The target was a DUF6522 family protein from Roseobacteraceae.

Target sequence: MKLSLANGQVTVDGADLAPLLAMEPDGLRRKMRDGDVRILSETGEGDDAGRQRVTFWTKQWRVRLTCDAEGVVVKQSRARIGP

Starting nanobody, numbered sequentially along the chain: QVQLQESGGGLVQAGGSLRLSCAASGNTDNINRMGWYRQAPGKERELVASISRRGSADYADSVKGRFTISRDNAKNTVYLQMNSLKPEDTAVYYCAAHLADFDGSRIRIELNDNYWGQGTQVTVSS

In silico complex, binder last:
């Protein structure tokens, strides 16, 4: 999976992200618009310098993607955090 | 393009209450979530509470039952009512606003995760 890094933004394809959050792309779009997916983007430091980490939360799942400077995902984790 | 102005911090005795306010101005139409994070010296910034455009709230376990987040849609303002304050609540409290935008099927996210306020100090004395 590859993220696009440009113009101070990270871009991710909804079709790639939605299955990780156990939903269809249209469902993810609606939740994103309503603010029902919490998002945190972090710039890496120290050993992770040059990397970007983006975390997505729903009520059930936490998905964390770490990418390099070209946007290639080098780490991916998913944890169930609710019923 | 979005500015956040926090207010309401200060010094309070344990067991007391404070109400924080955060007003958003500028290009606010795409704000889909607002909330509060805090950072104590030597600790990482942590979520305190956030609220979606739809009004769904999330709280850190350490503040559940004591803190309440609310929003005033007319003013683009969120409030954090902090009751039963403890010395452990002492921190700089930061307002955050998250914007989401779509380009076809693609989701665009700001690299610095959210717009942030400058922070307001909350000090709870024993």
């Amino acid at each position: 999976m590859k993220l696009s890094l440009a113009n101070g933004q990270v871009t991710v394809d909804g079709a790639d992200l939605a299955p990780l959050l156990a939903m269809e792309p249209d469902g993810l779009r609606r939740k994103m618009r309503d603010g029902d997916v919490r998002i945190l983007s972090e710039t890496g430091e120290g050993d992770d310098a040059g990397r970007q980490r983006v975390t997505f939360w729903t009520k059930q799942w936490r998905v964390r993607l770490t990418c390099d400077a070209e946007g290639v995902v080098v780490k991916q984790s998913r944890a169930r955090i609710g019923p | 393009q979005v500015q956040l102005q926090e207010s309401g911090g200060g010094l309070v005795q344990a067991g007391g209450s404070l109400r924080l306010s955060c007003a958003a101005s500028g290009n606010t139409d795409n704000i889909n979530r607002m909330g509060w994070y805090r950072q104590a010296p030597g600790k990482e910034r942590e979520l305190v509470a956030s609220i979606s455009r739809r009004g769904s709230a999330d709280y850190a376990d350490s503040v559940k039952g004591r803190f309440t987040i609310s929003r005033d849609n007319a003013k683009n303002t969120v409030y954090l009512q902090m009751n039963s304050l403890k010395p452990e609540d002492t921190a700089v409290y930061y307002c955050a606003a998250h914007l989401a935008d779509f380009d076809g099927s693609r989701i665009r996210i700001e690299l610095n995760d959210n717009y942030w306020g400058q922070g307001t100090q909350v000090t709870v004395s024993s």

All structures and binding outcomes here are predictions from modelled complexes, and none was measured.

## Trial 1: R53V + D58Y + R106Q

The binder's R53 and D58 lay in CDR2 and R106 in CDR3. The starting design, the first parent, had no reliable pose from which to read their contacts. With R53V + D58Y + R106Q in place, the binder was predicted to bind worse. Its pose was also uncertain, leaving no structural explanation, and the mutations were dropped.

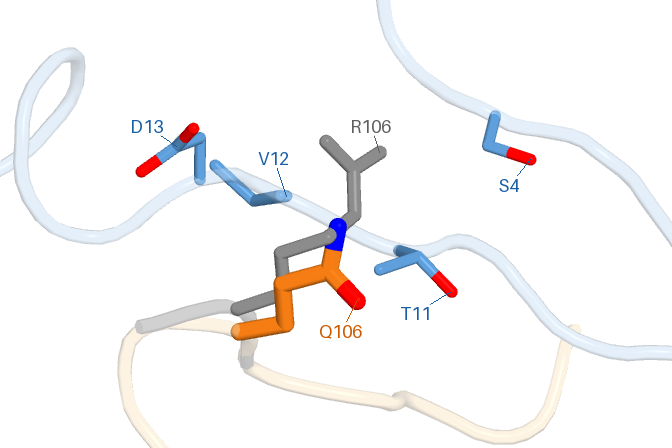
R106Q near target S4, T11, V12 and D13, with the old side chain gray, the new one orange and target residues blue. Throughout, dashed lines are the polar contacts of just the one model drawn; a bond that most other predictions lack is treated as absent in the text.

## Trial 2: D113N

D113, in CDR3, likewise had no assignable contacts. Predicted binding by the D113N variant surpassed that of the parent, which it replaced. N113 lay against target L40 and S41 and hydrogen-bonded to the backbone of I39 and S41. Unlike aspartate, asparagine can both donate and accept hydrogen bonds, which probably suited this exposed strand edge.

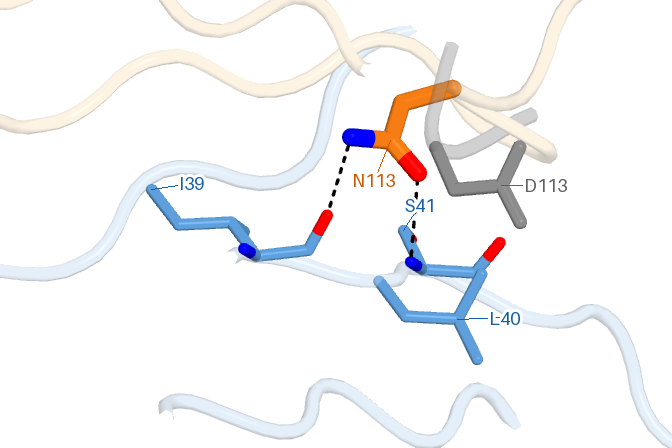
D113N beside target I39, L40 and S41.

## Trial 3: F102V

F102, in CDR3, rested on R29 and M32 of a target helix. In the model, the F102V mutant looked no better or worse than the parent, and it was not kept. Valine reached M32 but not R29. Binder N32 and I109 lost contacts, perhaps offset by a new backbone hydrogen bond between binder R53 and target D34.

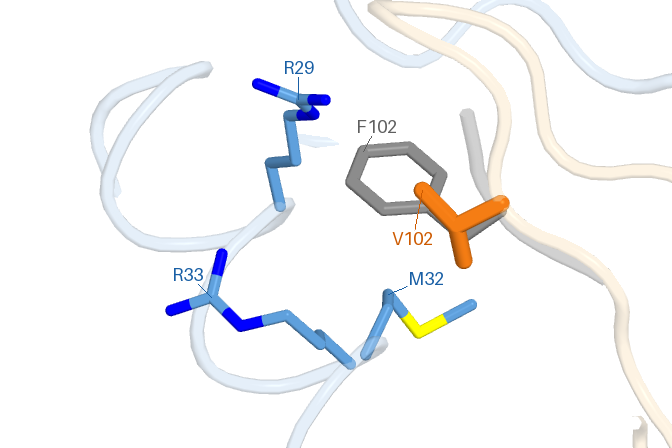
F102V with target R29, M32 and R33.

## Trial 4: F102M

The same ring, resting on target R29 and M32, next became methionine. With F102M, the modelled complex seemed more loosely bound, and the parent stayed. Methionine touched both residues, although binder N32 lost its bond to target V37 and binder R108 left T11. The contacts did not clearly explain why it fared worse than valine.

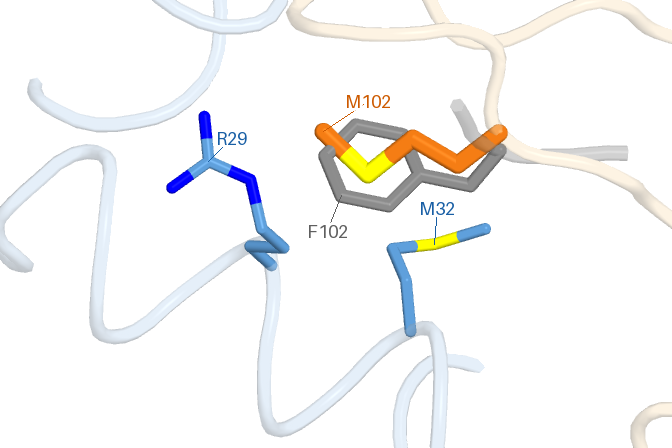
F102M with target R29 and M32.

## Trial 5: D58E + I107V + E110N

Binder D58 grazed target K59, and E110 grazed G8, Q9 and S41. I107 paired its backbone with target V12 and leaned on M32. The D58E + I107V + E110N variant was a weaker predicted binder than the parent and was discarded. E58 formed a salt bridge with target R38 and N110 bonded to Q9, but V107 held no lasting contact. Losing that anchor may have outweighed the gains, though no mutation was isolated.

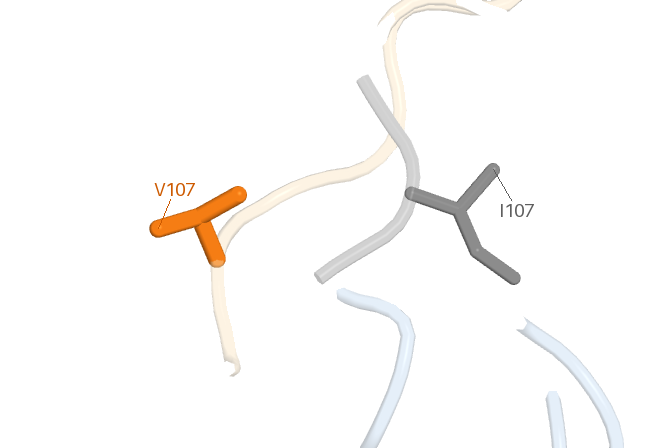
I107V, with the old binder laid onto the new pose and no target residue close enough to draw.

## Trial 6: H98E

H98, in CDR3, only brushed target I39. With H98E in place, the binder was predicted to bind far better, and it became the parent. E98 lay against target R38 and I39 and hydrogen-bonded to the I39 backbone, while binder L111 gained backbone pairing with E42. Glutamate probably had the reach to accept a bond from the strand, with a charge suited to the nearby arginine.

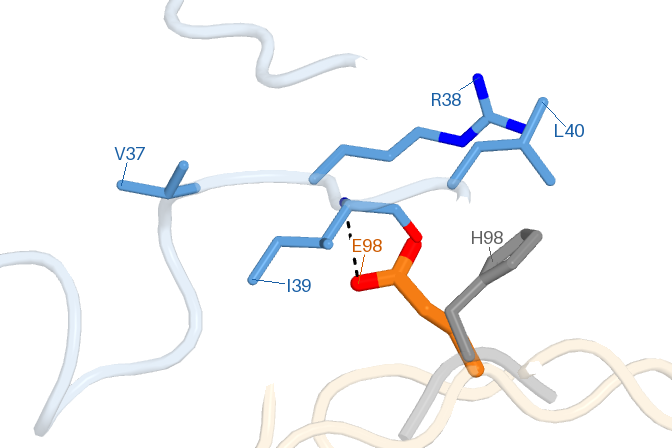
H98E beside target V37, R38, I39 and L40.

## Trial 7: S56N

S56, in CDR2, made only glancing contact with target D36. Predicted binding by the S56N variant resembled that of the parent, which was retained. N56 touched D36 and hydrogen-bonded to it, but such a bond may gain little when it merely replaces bonds to water.

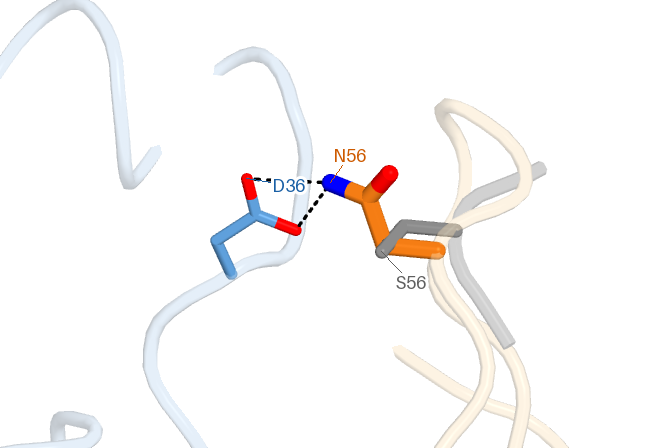
S56N with target D36.

## Trial 8: R53N

Binder R53 lay against target D34. The R53N mutant looked like an even trade in the prediction and was set aside. N53 only skimmed target R33, D34 and G35, while binder S56 and N112 gained hydrogen bonds to D36 and T43. The arginine appeared dispensable.

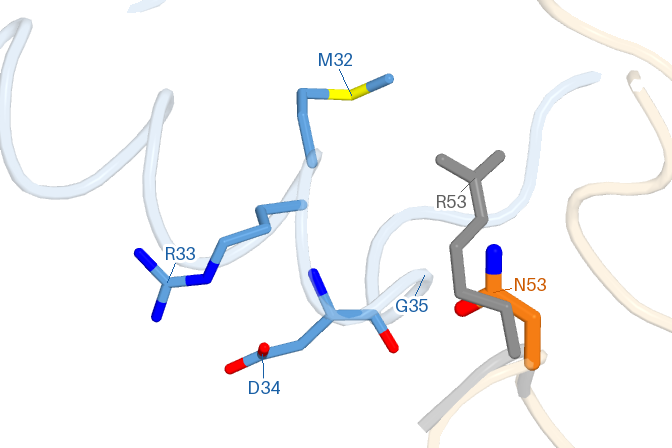
R53N near target M32, R33, D34 and G35.

## Trial 9: E98D + R108L + N113G

Binder E98 and N113 held the target strand from R38 to S41, and R108 rested on T11. With E98D + R108L + N113G, the modelled complex seemed far more loosely bound, and all were rejected. D98 kept the I39 bond but lost R38, L108 lay on Q9 instead, and G113 scarcely met S41. Binder N114 took over the bonds to I39 and S41, apparently without making up the loss. Shortening both strand-binding side chains was a likely cause, though their separate effects were unknown.

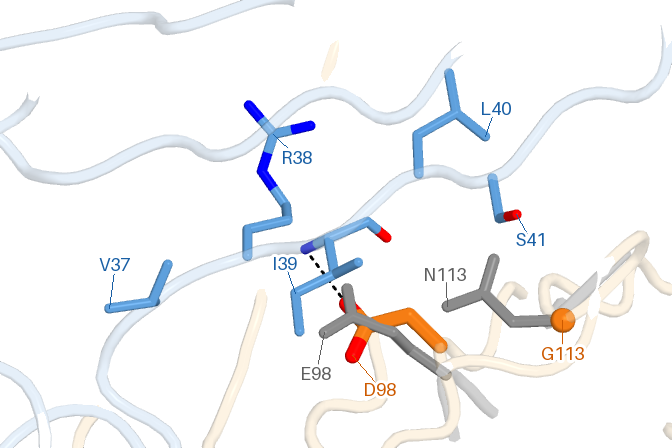
E98D and N113G along target V37, R38, I39, L40 and S41.

## Trial 10: N32Q

Binder N32, in CDR1, hydrogen-bonded to the backbone of target V37. The N32Q variant was a weaker predicted binder than the parent and was not kept. Q32 lost the bond and only grazed target M32 and G35, while binder E98 and L111 also lost contacts. The extra methylene probably put the amide out of register.

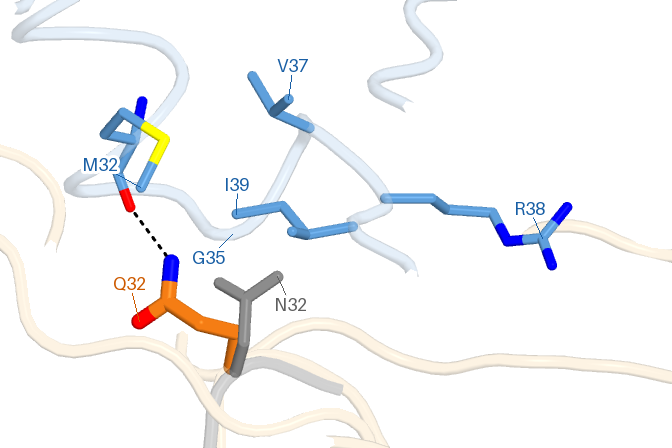
N32Q among target M32, G35, V37, R38 and I39.

## Trial 11: F102W + L111A + N114I

Binder F102 rested on target R29 and M32, and N114 brushed I39 and L40. L111 touched G8, Q9, V10 and Q52, and its backbone bonded to G8, S41, E42 and Q52. With F102W + L111A + N114I in place, the binder was predicted to bind better, and it became the parent.

W102 extended its contact to target G14, I114 settled against L40, and A111 kept the backbone bonds without leucine's side-chain contacts. Binder R106 also gained a salt bridge with D13. Added nonpolar contact at 102 and 114 may have helped, but the credit belonged to the set.

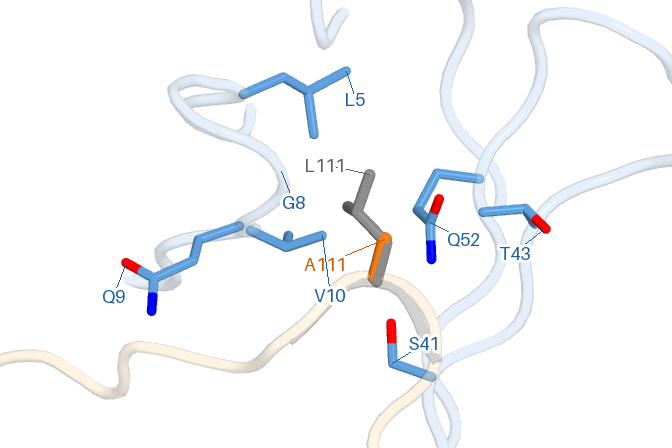
L111A among target L5, G8, Q9, V10, S41, T43 and Q52.

## Trial 12: S52D

S52, in CDR2, sat against target G35 and hydrogen-bonded to D36. Predicted binding by the S52D variant fell far behind that of the parent, which stayed. A hydroxyl that could donate to D36 had become a negative charge beside it, probably causing repulsion. Bonds from binder R53 and R106 were also lost.

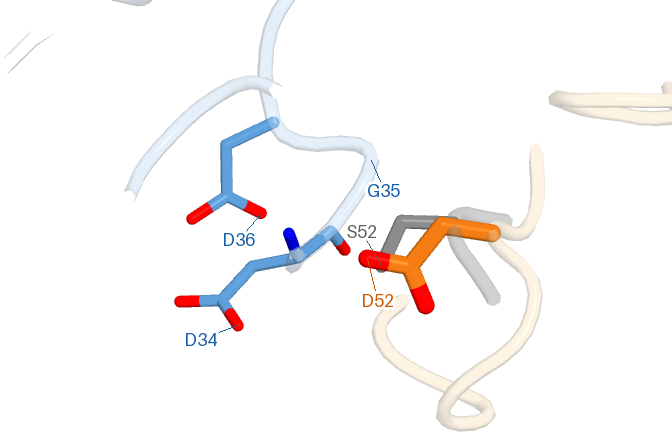
S52D beside target D34, G35 and D36.

## Trial 13: R54A

Binder R54 met target D34 through backbone pairing, close contact and a salt bridge. The R54A mutant looked level with the parent in the model and was not adopted. Alanine lost the salt bridge but kept the rest, suggesting that the backbone mattered more here than the charge.

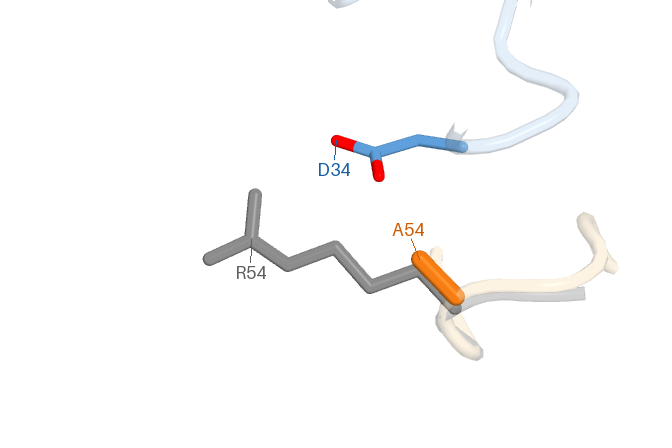
R54A with target D34.

## Trial 14: A100F

A100, in CDR3, lightly touched target I39. With A100F, the modelled complex seemed much more loosely bound, and the mutation was dropped. F100 contacted target M32 and I39, but binder N32, S52 and R53 lost their hydrogen bonds to V37, D36 and R33. The ring probably wedged the neighbouring loops away from the target.

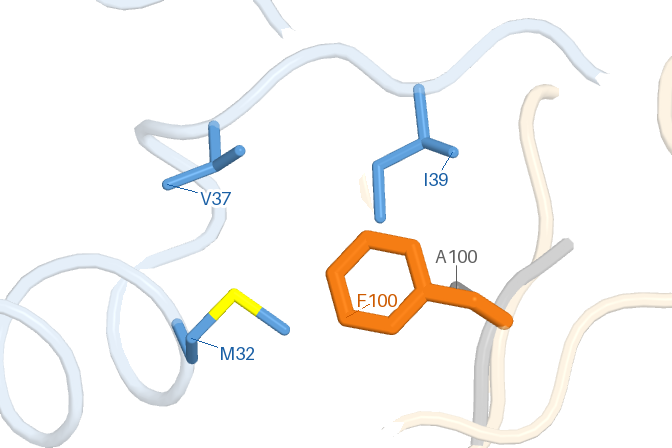
A100F among target M32, V37 and I39.

## Trial 15: N112M

N112, in CDR3, touched target T43 and hydrogen-bonded to its side chain and backbone. The N112M variant was predicted to bind about as well as the parent, which was retained. Methionine lay along target E42 and T43, perhaps replacing the lost hydrogen bonds with surface contact.

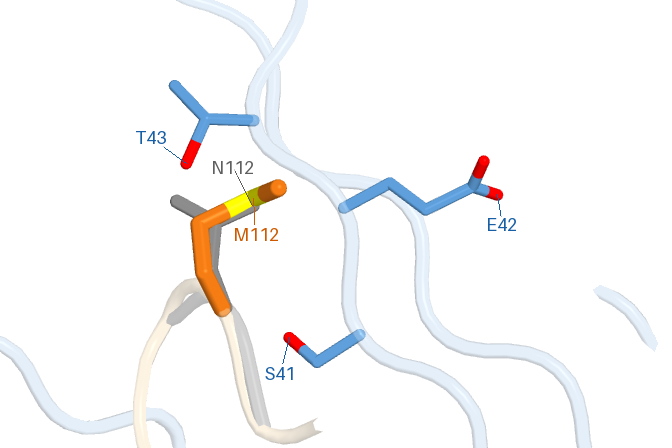
N112M beside target S41, E42 and T43.

## Trial 16: I107R

Binder I107 paired with the target V12 backbone and leaned on M32. With I107R in place, the binder was predicted to bind far worse, and the mutation was rejected. The pose shifted, R107 paired with target G14 instead, and binder N32, S52 and R53 lost their original hydrogen bonds. As the valine trial had hinted, isoleucine's particular nonpolar shape probably helped keep this strand in register.

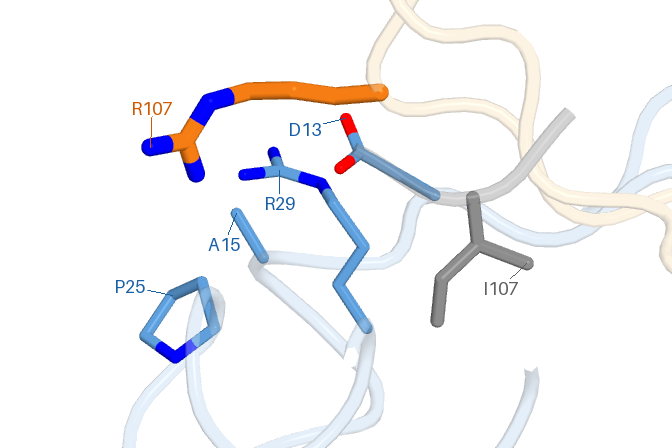
I107R near target D13, A15, P25 and R29, with the old binder laid onto the new pose.

## Trial 17: N112H

Binder N112, hydrogen-bonded to target T43, next became histidine. Predicted binding by the N112H variant matched that of the parent, which stayed. H112 still touched and bonded to T43, though no longer to its backbone. Together with the methionine result, this suggested a tolerant position.

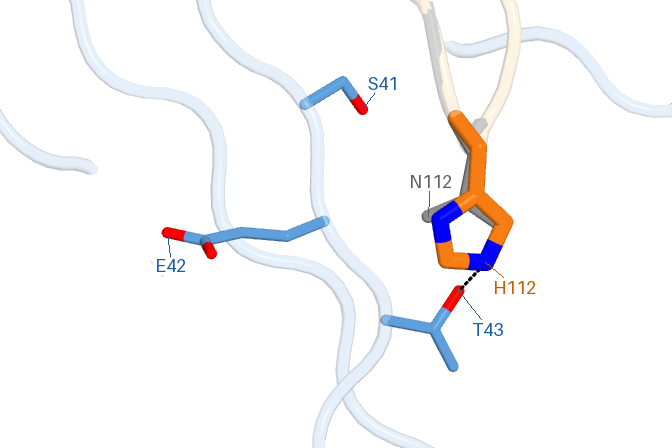
N112H beside target S41, E42 and T43.

## Trial 18: E98Y + G104Q + E110P

Binder E98 held target R38 and I39, while the backbones of G104 and E110 bonded to R29 and S41, respectively. The E98Y + G104Q + E110P mutant looked like a step backward in the prediction and was discarded. P110 kept its bond, but Y98 touched only R38 and Q104 had no stable contact. The lost bonds to I39 and R29 may have been responsible, though the mutations were not tested separately.

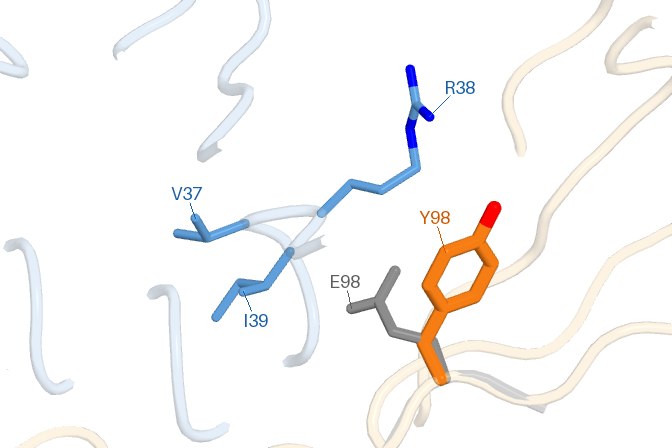
E98Y beside target V37, R38 and I39.

## The final design

The best design came from trial 11 and carried H98E + F102W + L111A + D113N + N114I. It had a confidently modelled interface and was predicted to bind far better than the start.

Final sequence: QVQLQESGGGLVQAGGSLRLSCAASGNTDNINRMGWYRQAPGKERELVASISRRGSADYADSVKGRFTISRDNAKNTVYLQMNSLKPEDTAVYYCAAELADWDGSRIRIEANNIYWGQGTQVTVSS

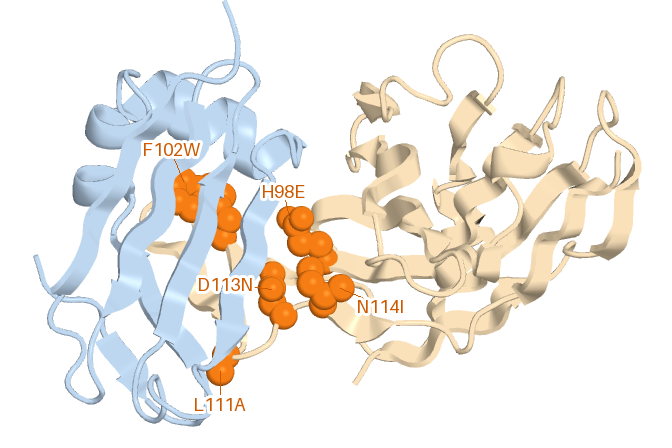
The whole final complex, with the target pale blue, the binder pale orange and side chains that differ from the start as orange spheres.

## What the target wanted

The predictions favored a CDR3 that paired its backbone with the target's strands, with binder positions 107, 109 and 111 meeting V12, V10, G8 and E42. Along the target's I39 to S41 edge, they favored glutamate at binder position 98 and asparagine at 113, both able to bond to exposed backbone. Nonpolar contact came from I107 on target M32 and I109 on I39 and F56. W102 on the helix and I114 on L40 were favored only as a set with A111.

At the target's G35 to V37 loop, the models preferred short polar partners, the binder's N32 and S52. Binder positions 53, 54, 56 and 112 tolerated the single substitutions tried. The predictions disfavored a negative charge at 52, a longer amide at 32, a bulky ring at 100, methionine at 102 and arginine at 107. New contacts tended not to pay when they came at the cost of existing hydrogen bonds to the target's backbone.